Engineer: A glutamate on a helix of our target, the tRNA-specific adenosine deaminase from Pseudomonadota, sits within hydrogen-bonding reach of both CDR1 and CDR2 of this nanobody.

The target sequence is MTAFSDFDREMMSLALEKAAMAAAQGEVPVGAVVVMDGKVVATAGNGQIGDCDPTAHAEILALRDAARAIRNYRLAGATLYATLEPCTMCCGALVHARIGRLVYGALEPKAGAVVSTGAALDNPALNHRVTHAGGLLADESAMQLSRFFRGRRRGLTTRRAPGD

The starting nanobody is EVQLVESGGGLVQPGGSLRLSCAASGFTEGIILMSWVRQAPGKGLEWVATIIKPDGYTDYVDSVKGRFTISRDNAKKSLYLQMNSLRAEDTAVYYCAAYAASPRNRSKLGFYRGQGTLVTVSS

Predicted complex (target, then binder):
Amino acid sequence: MTAFSDFDREMMSLALEKAAMAAAQGEVPVGAVVVMDGKVVATAGNGQIGDCDPTAHAEILALRDAARAIRNYRLAGATLYATLEPCTMCCGALVHARIGRLVYGALEPKAGAVVSTGAALDNPALNHRVTHAGGLLADESAMQLSRFFRGRRRGLTTRRAPGD
Amino acid sequence: EVQLVESGGGLVQPGGSLRLSCAASGFTEGIILMSWVRQAPGKGLEWVATIIKPDGYTDYVDSVKGRFTISRDNAKKSLYLQMNSLRAEDTAVYYCAAYAASPRNRSKLGFYRGQGTLVTVSS
């Protein structure tokens, strides 16, 4: 019944662009987009290294910017798109921000807290429920991550051989 | 086959203007979003601007806001970057980029980038 819409696909594609920009700056390629009332209110990519901030995940940065843009720390009814399954910290931030819906791309087996390592958004003690669905453009997110980590093994400068 | 071809680069004095164009061909499923990225000499790639639809979402890196305007003509399958009030630090190779449905699997997203056009801003 519930498939991802064309709009969801556009928003995840925008999040993937933000992830690519983060990778170009040496950050792990994760991107996030916050949408309210059908409009983008914030976008971000990972910034942990550039900001010297262990909490500067794309989701956190996008939530902060969205809250400032609407001048409210509660983002009731908002949808957050993330290219990678959010960790425990980011799941907590989604709840505090009263995000209505999470859409994510690839699973994160080691640190993803939505389904992979736990069910942080489904804890019955929480006073707010974030609906969630994953897998949107997941192959693209996984490919970005794979290319990023291959590039770091070879160094930051790579040349492709013509006609390989 | 998919192609992105940039044009309009050149030498310009500080304070001058240039208009970059990008012609897209071979995109059977249409293009979801288009961007300009640039690479200054000895530096990494820097995102400049993104447009999703001709009359939709646009965004710019802070250093070019108010000076650069991205636009898109879907009928001509073209992307443009109007660059005004150019500065020496805008010197770079500018690349057109696109996210579009993959020709092989329309459920997958393909990323495409052109060969670039050189913009030199010098006194």

Analyst: That is target E17, numbering each chain sequentially rather than by an antibody scheme. All structures and binding effects here are computed, not measured. Each mutant is compared with the parent, meaning the best design so far.

Engineer: How does Y57W, in the binder's CDR2, compare with the parent?

Analyst: It probably underperforms by a wide margin. The tyrosine rests against target L14 and V40, whereas the mutant has no reliable placement. The larger ring may not fit there.

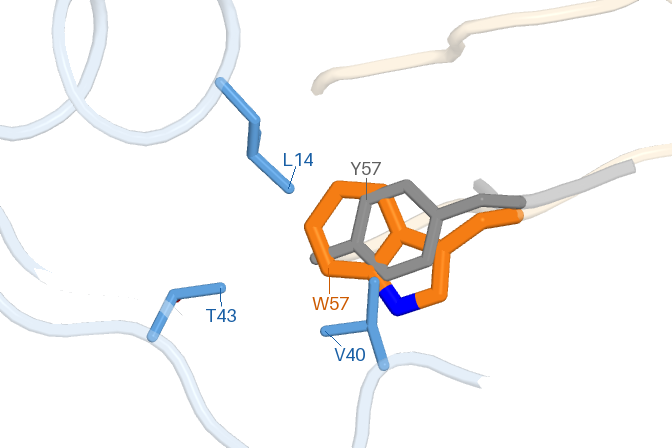
Y57W near target L14, V40 and T43, with the old side chain gray, the new one orange and target residues blue. In every panel, a dashed line is a polar contact in that particular model; the text follows the consensus of the predictions, so the two can differ.

Engineer: What does L33R, in CDR1, do to complex formation?

Analyst: It is predicted to favour it, so this becomes the parent. Leucine lies against target S13 and L14. Arginine hydrogen-bonds to S13 and its backbone and forms a salt bridge with E17, which plausibly suits this polar spot better. The binder also shifts, bringing its S107 against target D139.

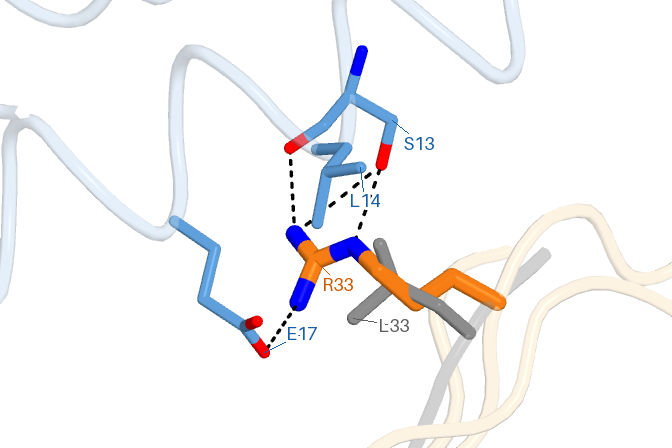
L33R beside target S13, L14 and E17.

Engineer: K108F in CDR3: keep or toss?

Analyst: Toss; predicted binding worsens greatly. Lysine lies against target D139, and phenylalanine keeps that contact while adding M143. The contacts don't explain the drop, though losing a positive charge beside an acidic patch may matter.

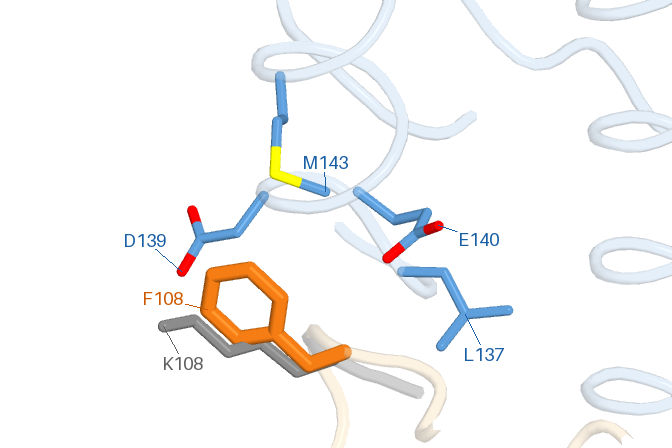
K108F with target D139, E140 and M143.

Engineer: How does S107N, next door, measure up?

Analyst: It probably outperforms the parent, and it is carried forward. Asparagine retains serine's backbone hydrogen bonds to target D139 and E140 and also reaches L137, perhaps seating the loop more snugly.

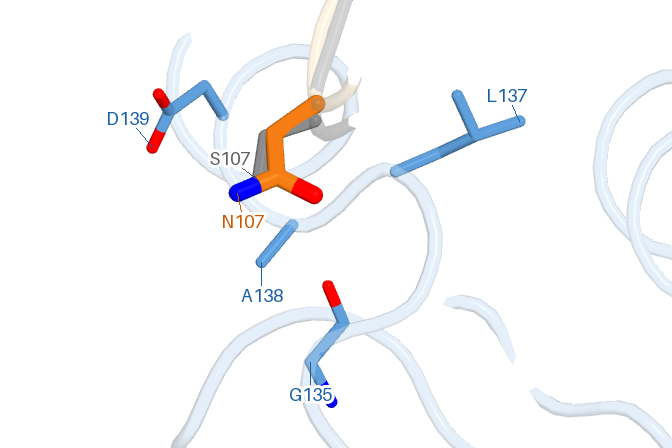
S107N near target L137, A138 and D139.

Engineer: What is the outlook for the complex with N107Y?

Analyst: Its formation is predicted to be strongly disfavoured. No dependable arrangement emerges. A bulky ring may prevent the close backbone pairing with target D139 and E140 that serine and asparagine both allow.

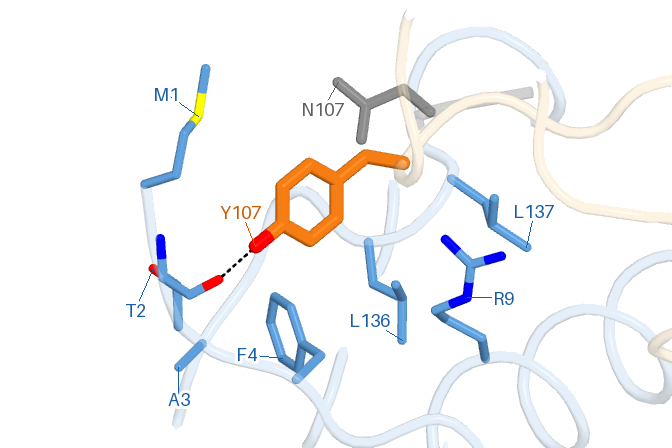
N107Y with target F4, R9 and L137.

Engineer: Would you keep S35Y, in CDR1?

Analyst: No, expected binding falls sharply. Serine hydrogen-bonds to target E17, and the mutant cannot be placed with confidence. Tyrosine likely lacks room where binder R33 and T50 also meet that glutamate.

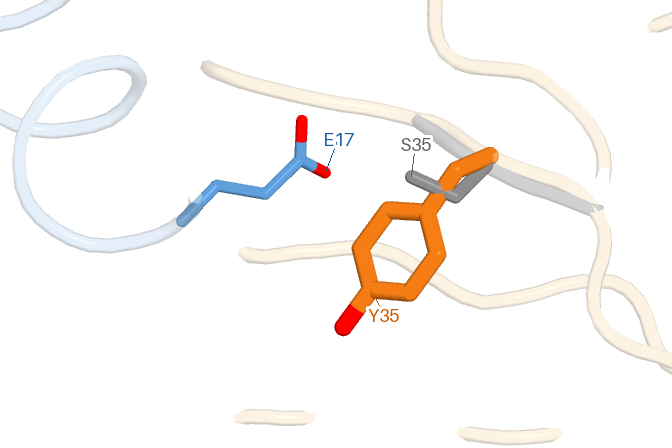
S35Y laid onto the earlier design's pose, beside target E17.

Engineer: How does R106G, in CDR3, fare against the parent?

Analyst: Probably far worse. Arginine sits near the like-charged target R9, yet the pair share a backbone hydrogen bond. Glycine makes no lasting contact, and the binder shifts, losing contacts from its Y57 to target T43, N105 to D139 and N107 to L137. Added loop flexibility may outweigh any relief from repulsion.

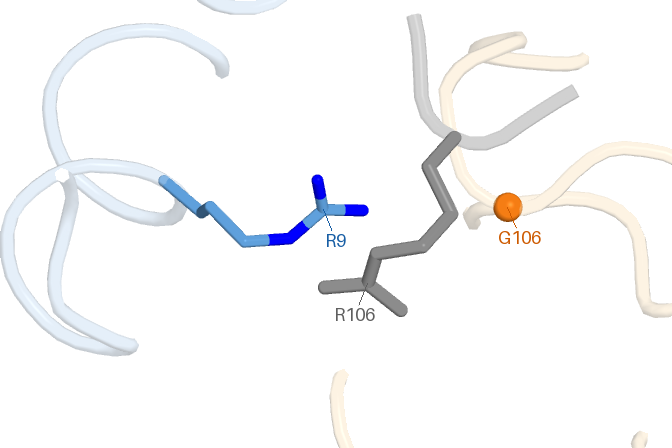
R106G beside target R9.

Engineer: Predict the effect of Y57E on complex formation.

Analyst: It is predicted to be heavily disfavoured. Tyrosine now covers target L14, V40 and T43, while glutamate leaves the binding mode uncertain. A charged group is presumably a poor cover for that largely nonpolar patch.

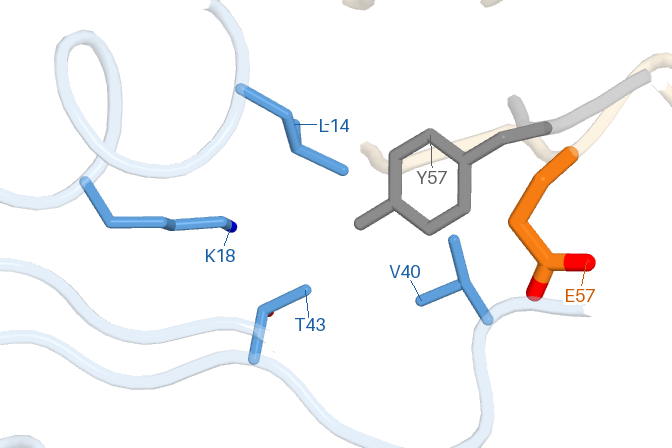
Y57E near target L14, K18, V40 and T43.

Engineer: L109H in CDR3: keep or toss, binding-wise?

Analyst: Toss; modelled binding is much poorer. Leucine nestles against target S13, L137 and E140, with a backbone hydrogen bond to E140. Histidine yields no trustworthy complex, perhaps because a flat, polar ring fills that space badly.

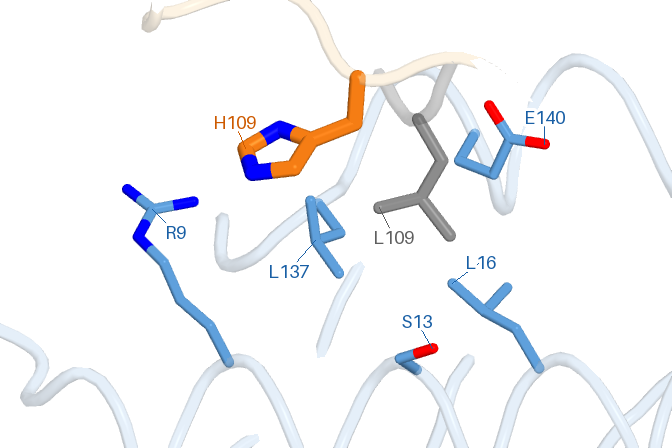
L109H laid onto the earlier design's pose, near target S13, L16, L137 and E140.

Engineer: And how does L109K compare with the parent?

Analyst: It probably falls far short. Leucine's contacts give way to an unresolved placement. Lysine might seem a partner for target E140, but its charge would likely sit beside the nonpolar L137.

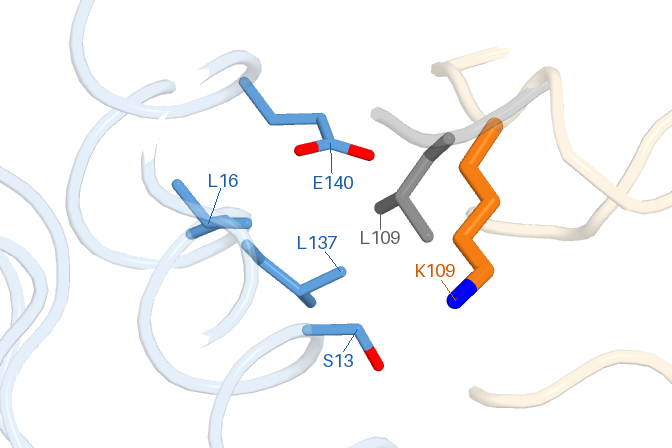
L109K among target S13, L16, L137 and E140.

Engineer: What happens to complex formation with I32Y, in CDR1?

Analyst: It is predicted to be favoured, making this the new parent. Isoleucine touches only target E10, while tyrosine spreads across R9, E10 and S13, and that broader coverage of the helix may be the benefit. Elsewhere, binder L109 gains contact with target L16, and binder K53 loses its packing against target E10 but keeps the salt bridge.

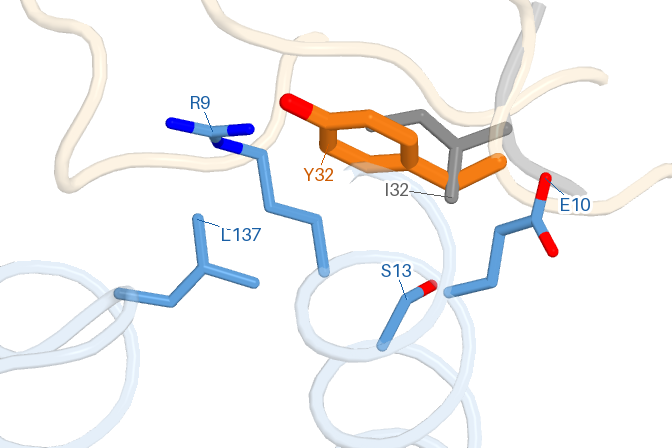
I32Y with target R9, E10 and S13.

Engineer: Does L109A stay or go?

Analyst: It goes; predicted binding drops steeply. The backbone hydrogen bond to target E140 survives, but the packing against L16, L137 and E140 disappears. Other contacts rearrange, with binder Y99 reaching target S13 and L16, apparently without making up for leucine's bulk.

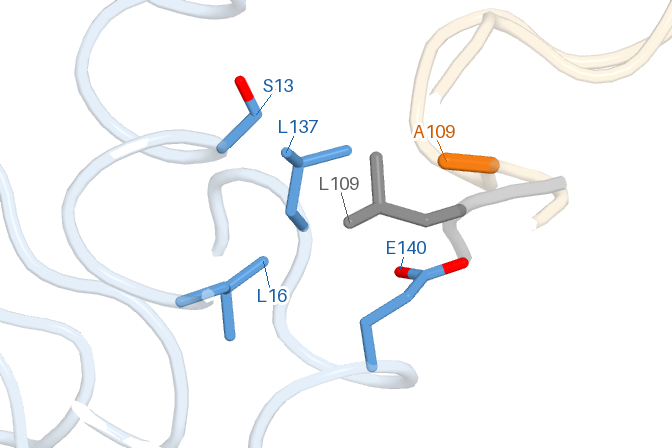
L109A near target L16, L137 and E140.

Engineer: Evaluate Y57Q against the parent.

Analyst: It probably underperforms badly. In this parent, tyrosine hydrogen-bonds to target K18 as well as covering L14, V40 and T43. Glutamine offers only a hydrogen bond to the V40 backbone, and the binder shifts. That bond seems a poor trade for the ring.

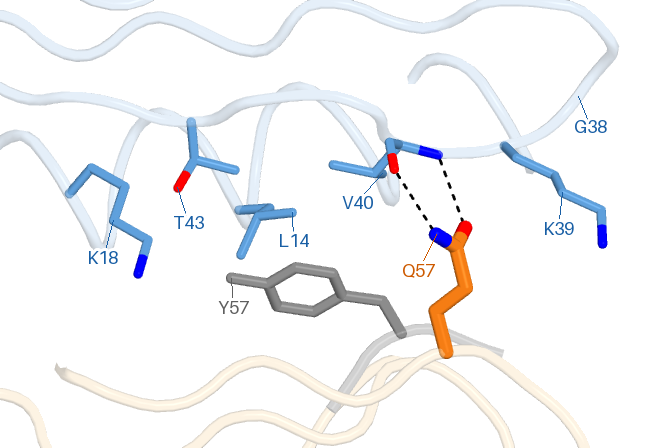
Y57Q with target L14, K18, V40 and T43.

Engineer: How does the complex respond to D59N, in CDR2?

Analyst: Its formation is predicted to be disfavoured, though less severely. Aspartate forms a salt bridge with target K18, which asparagine only grazes. Their shapes are similar, so charge is the likely difference, and a new contact between binder I52 and target L14 doesn't compensate.

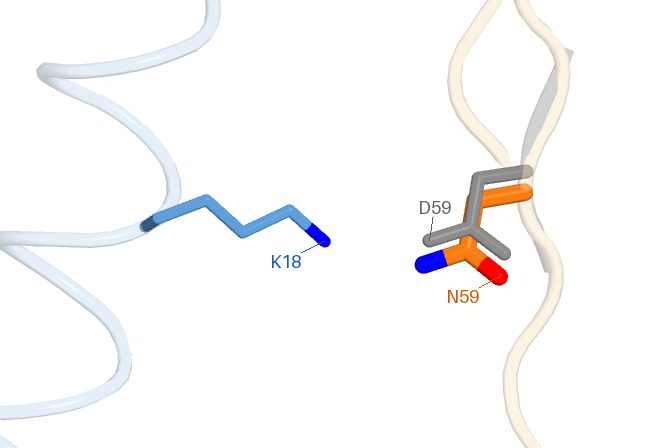
D59N beside target K18.

Engineer: Keep or toss K53I, in the same loop?

Analyst: Toss; binding is expected to be far weaker. Isoleucine cannot replace lysine's salt bridge with target E10, and no convincing complex appears. That charge pair may help anchor CDR2.

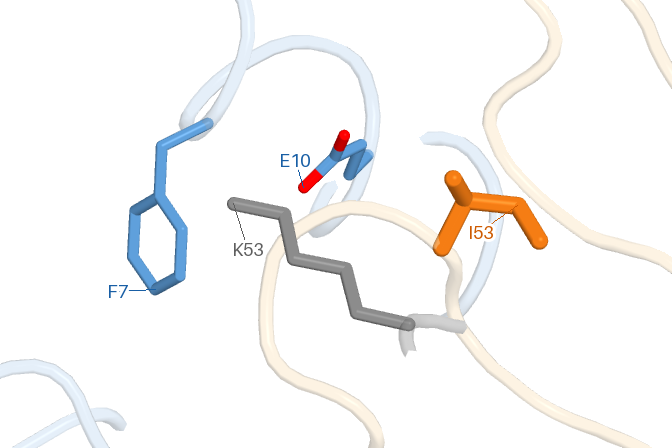
K53I laid onto the earlier design's pose, near target F7 and E10.

Engineer: Where does L109N stand relative to the parent?

Analyst: Probably far below it. Leucine's fit against target L16, L137 and E140 is replaced by no clear binding mode. Asparagine is close in size but polar, suggesting that hydrophobicity matters as well as bulk.

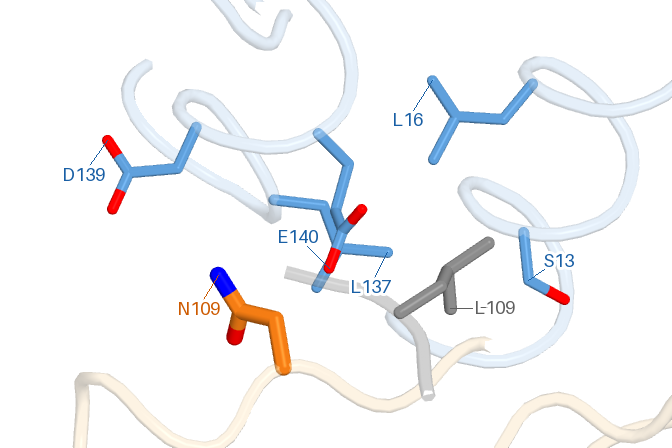
L109N among target L16, L137 and E140.

Engineer: What do you predict for complex formation with Y32L?

Analyst: It is predicted to be about unchanged, so the parent keeps tyrosine. Leucine touches the same target residues, R9, E10 and S13. Reach along the helix seems to count more than the ring or its hydroxyl.

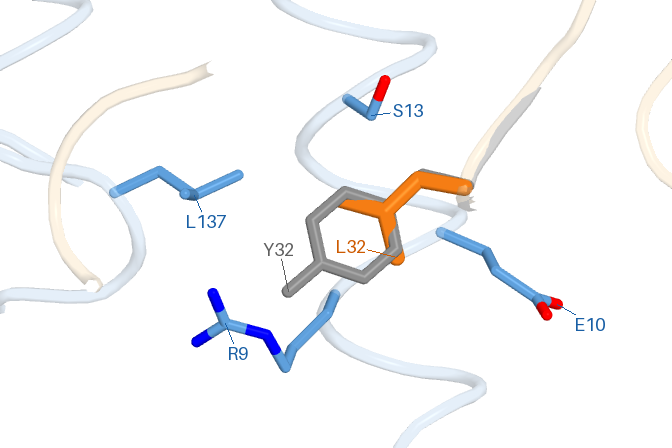
Y32L with target R9, E10 and S13.

Engineer: Y57I: keep or toss?

Analyst: Toss; computed binding is much worse. Isoleucine holds on to target V40 but loses L14, T43 and the hydrogen bond to K18. Being nonpolar appears insufficient here.

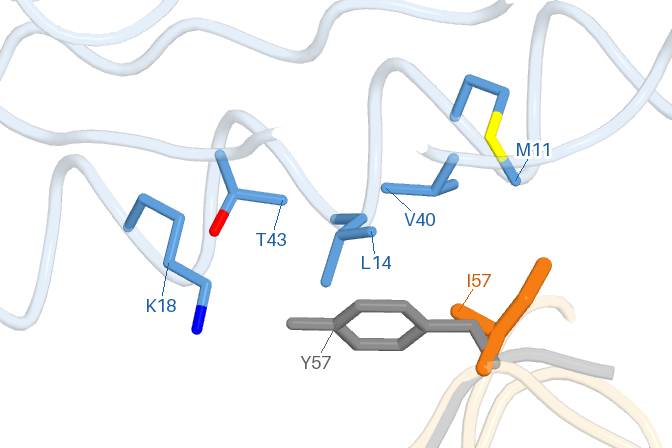
Y57I near target L14, K18, V40 and T43.

Engineer: Which design comes out best overall?

Analyst: I32Y+L33R+S107N, which is predicted to bind far better than the start and has a confidently modelled interface.

Its sequence is EVQLVESGGGLVQPGGSLRLSCAASGFTEGIYRMSWVRQAPGKGLEWVATIIKPDGYTDYVDSVKGRFTISRDNAKKSLYLQMNSLRAEDTAVYYCAAYAASPRNRNKLGFYRGQGTLVTVSS

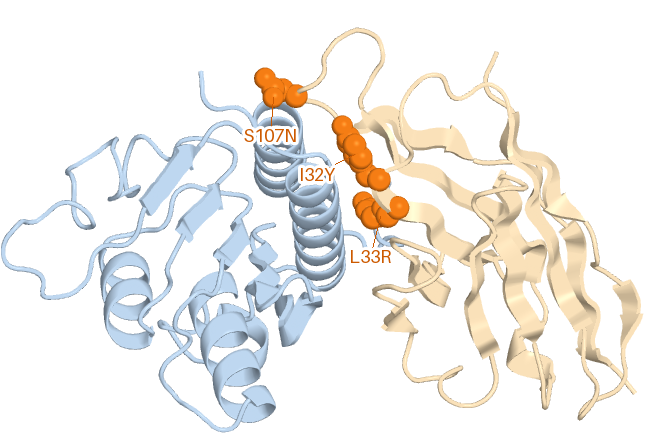
The whole final complex, with the target pale blue, the binder pale orange and the side chains of I32Y+L33R+S107N as orange spheres.

Engineer: So what does this target want from a binder?

Analyst: The predictions favour complementary charges along its helix: binder R33 with target E17, K53 with E10, and D59 with K18. Binder S35 and T50 add small hydrogen-bonding side chains around that E17. At binder position 32, tyrosine or leucine spans target R9, E10 and S13.

They also favour binder Y57, whose ring and hydroxyl suit the patch around target L14, K18 and V40, and binder L109, whose nonpolar bulk meets target L16 and L137. No replacement tried at either comes close. In CDR3, the modestly sized N107 pairs its backbone with target D139 and E140, and the flanking binder R106 and K108 are best retained.

They argue against large rings at binder positions 35, 107 and 108, glycine at 106, a small or polar residue at 109, and removing the charge at 53 or 59.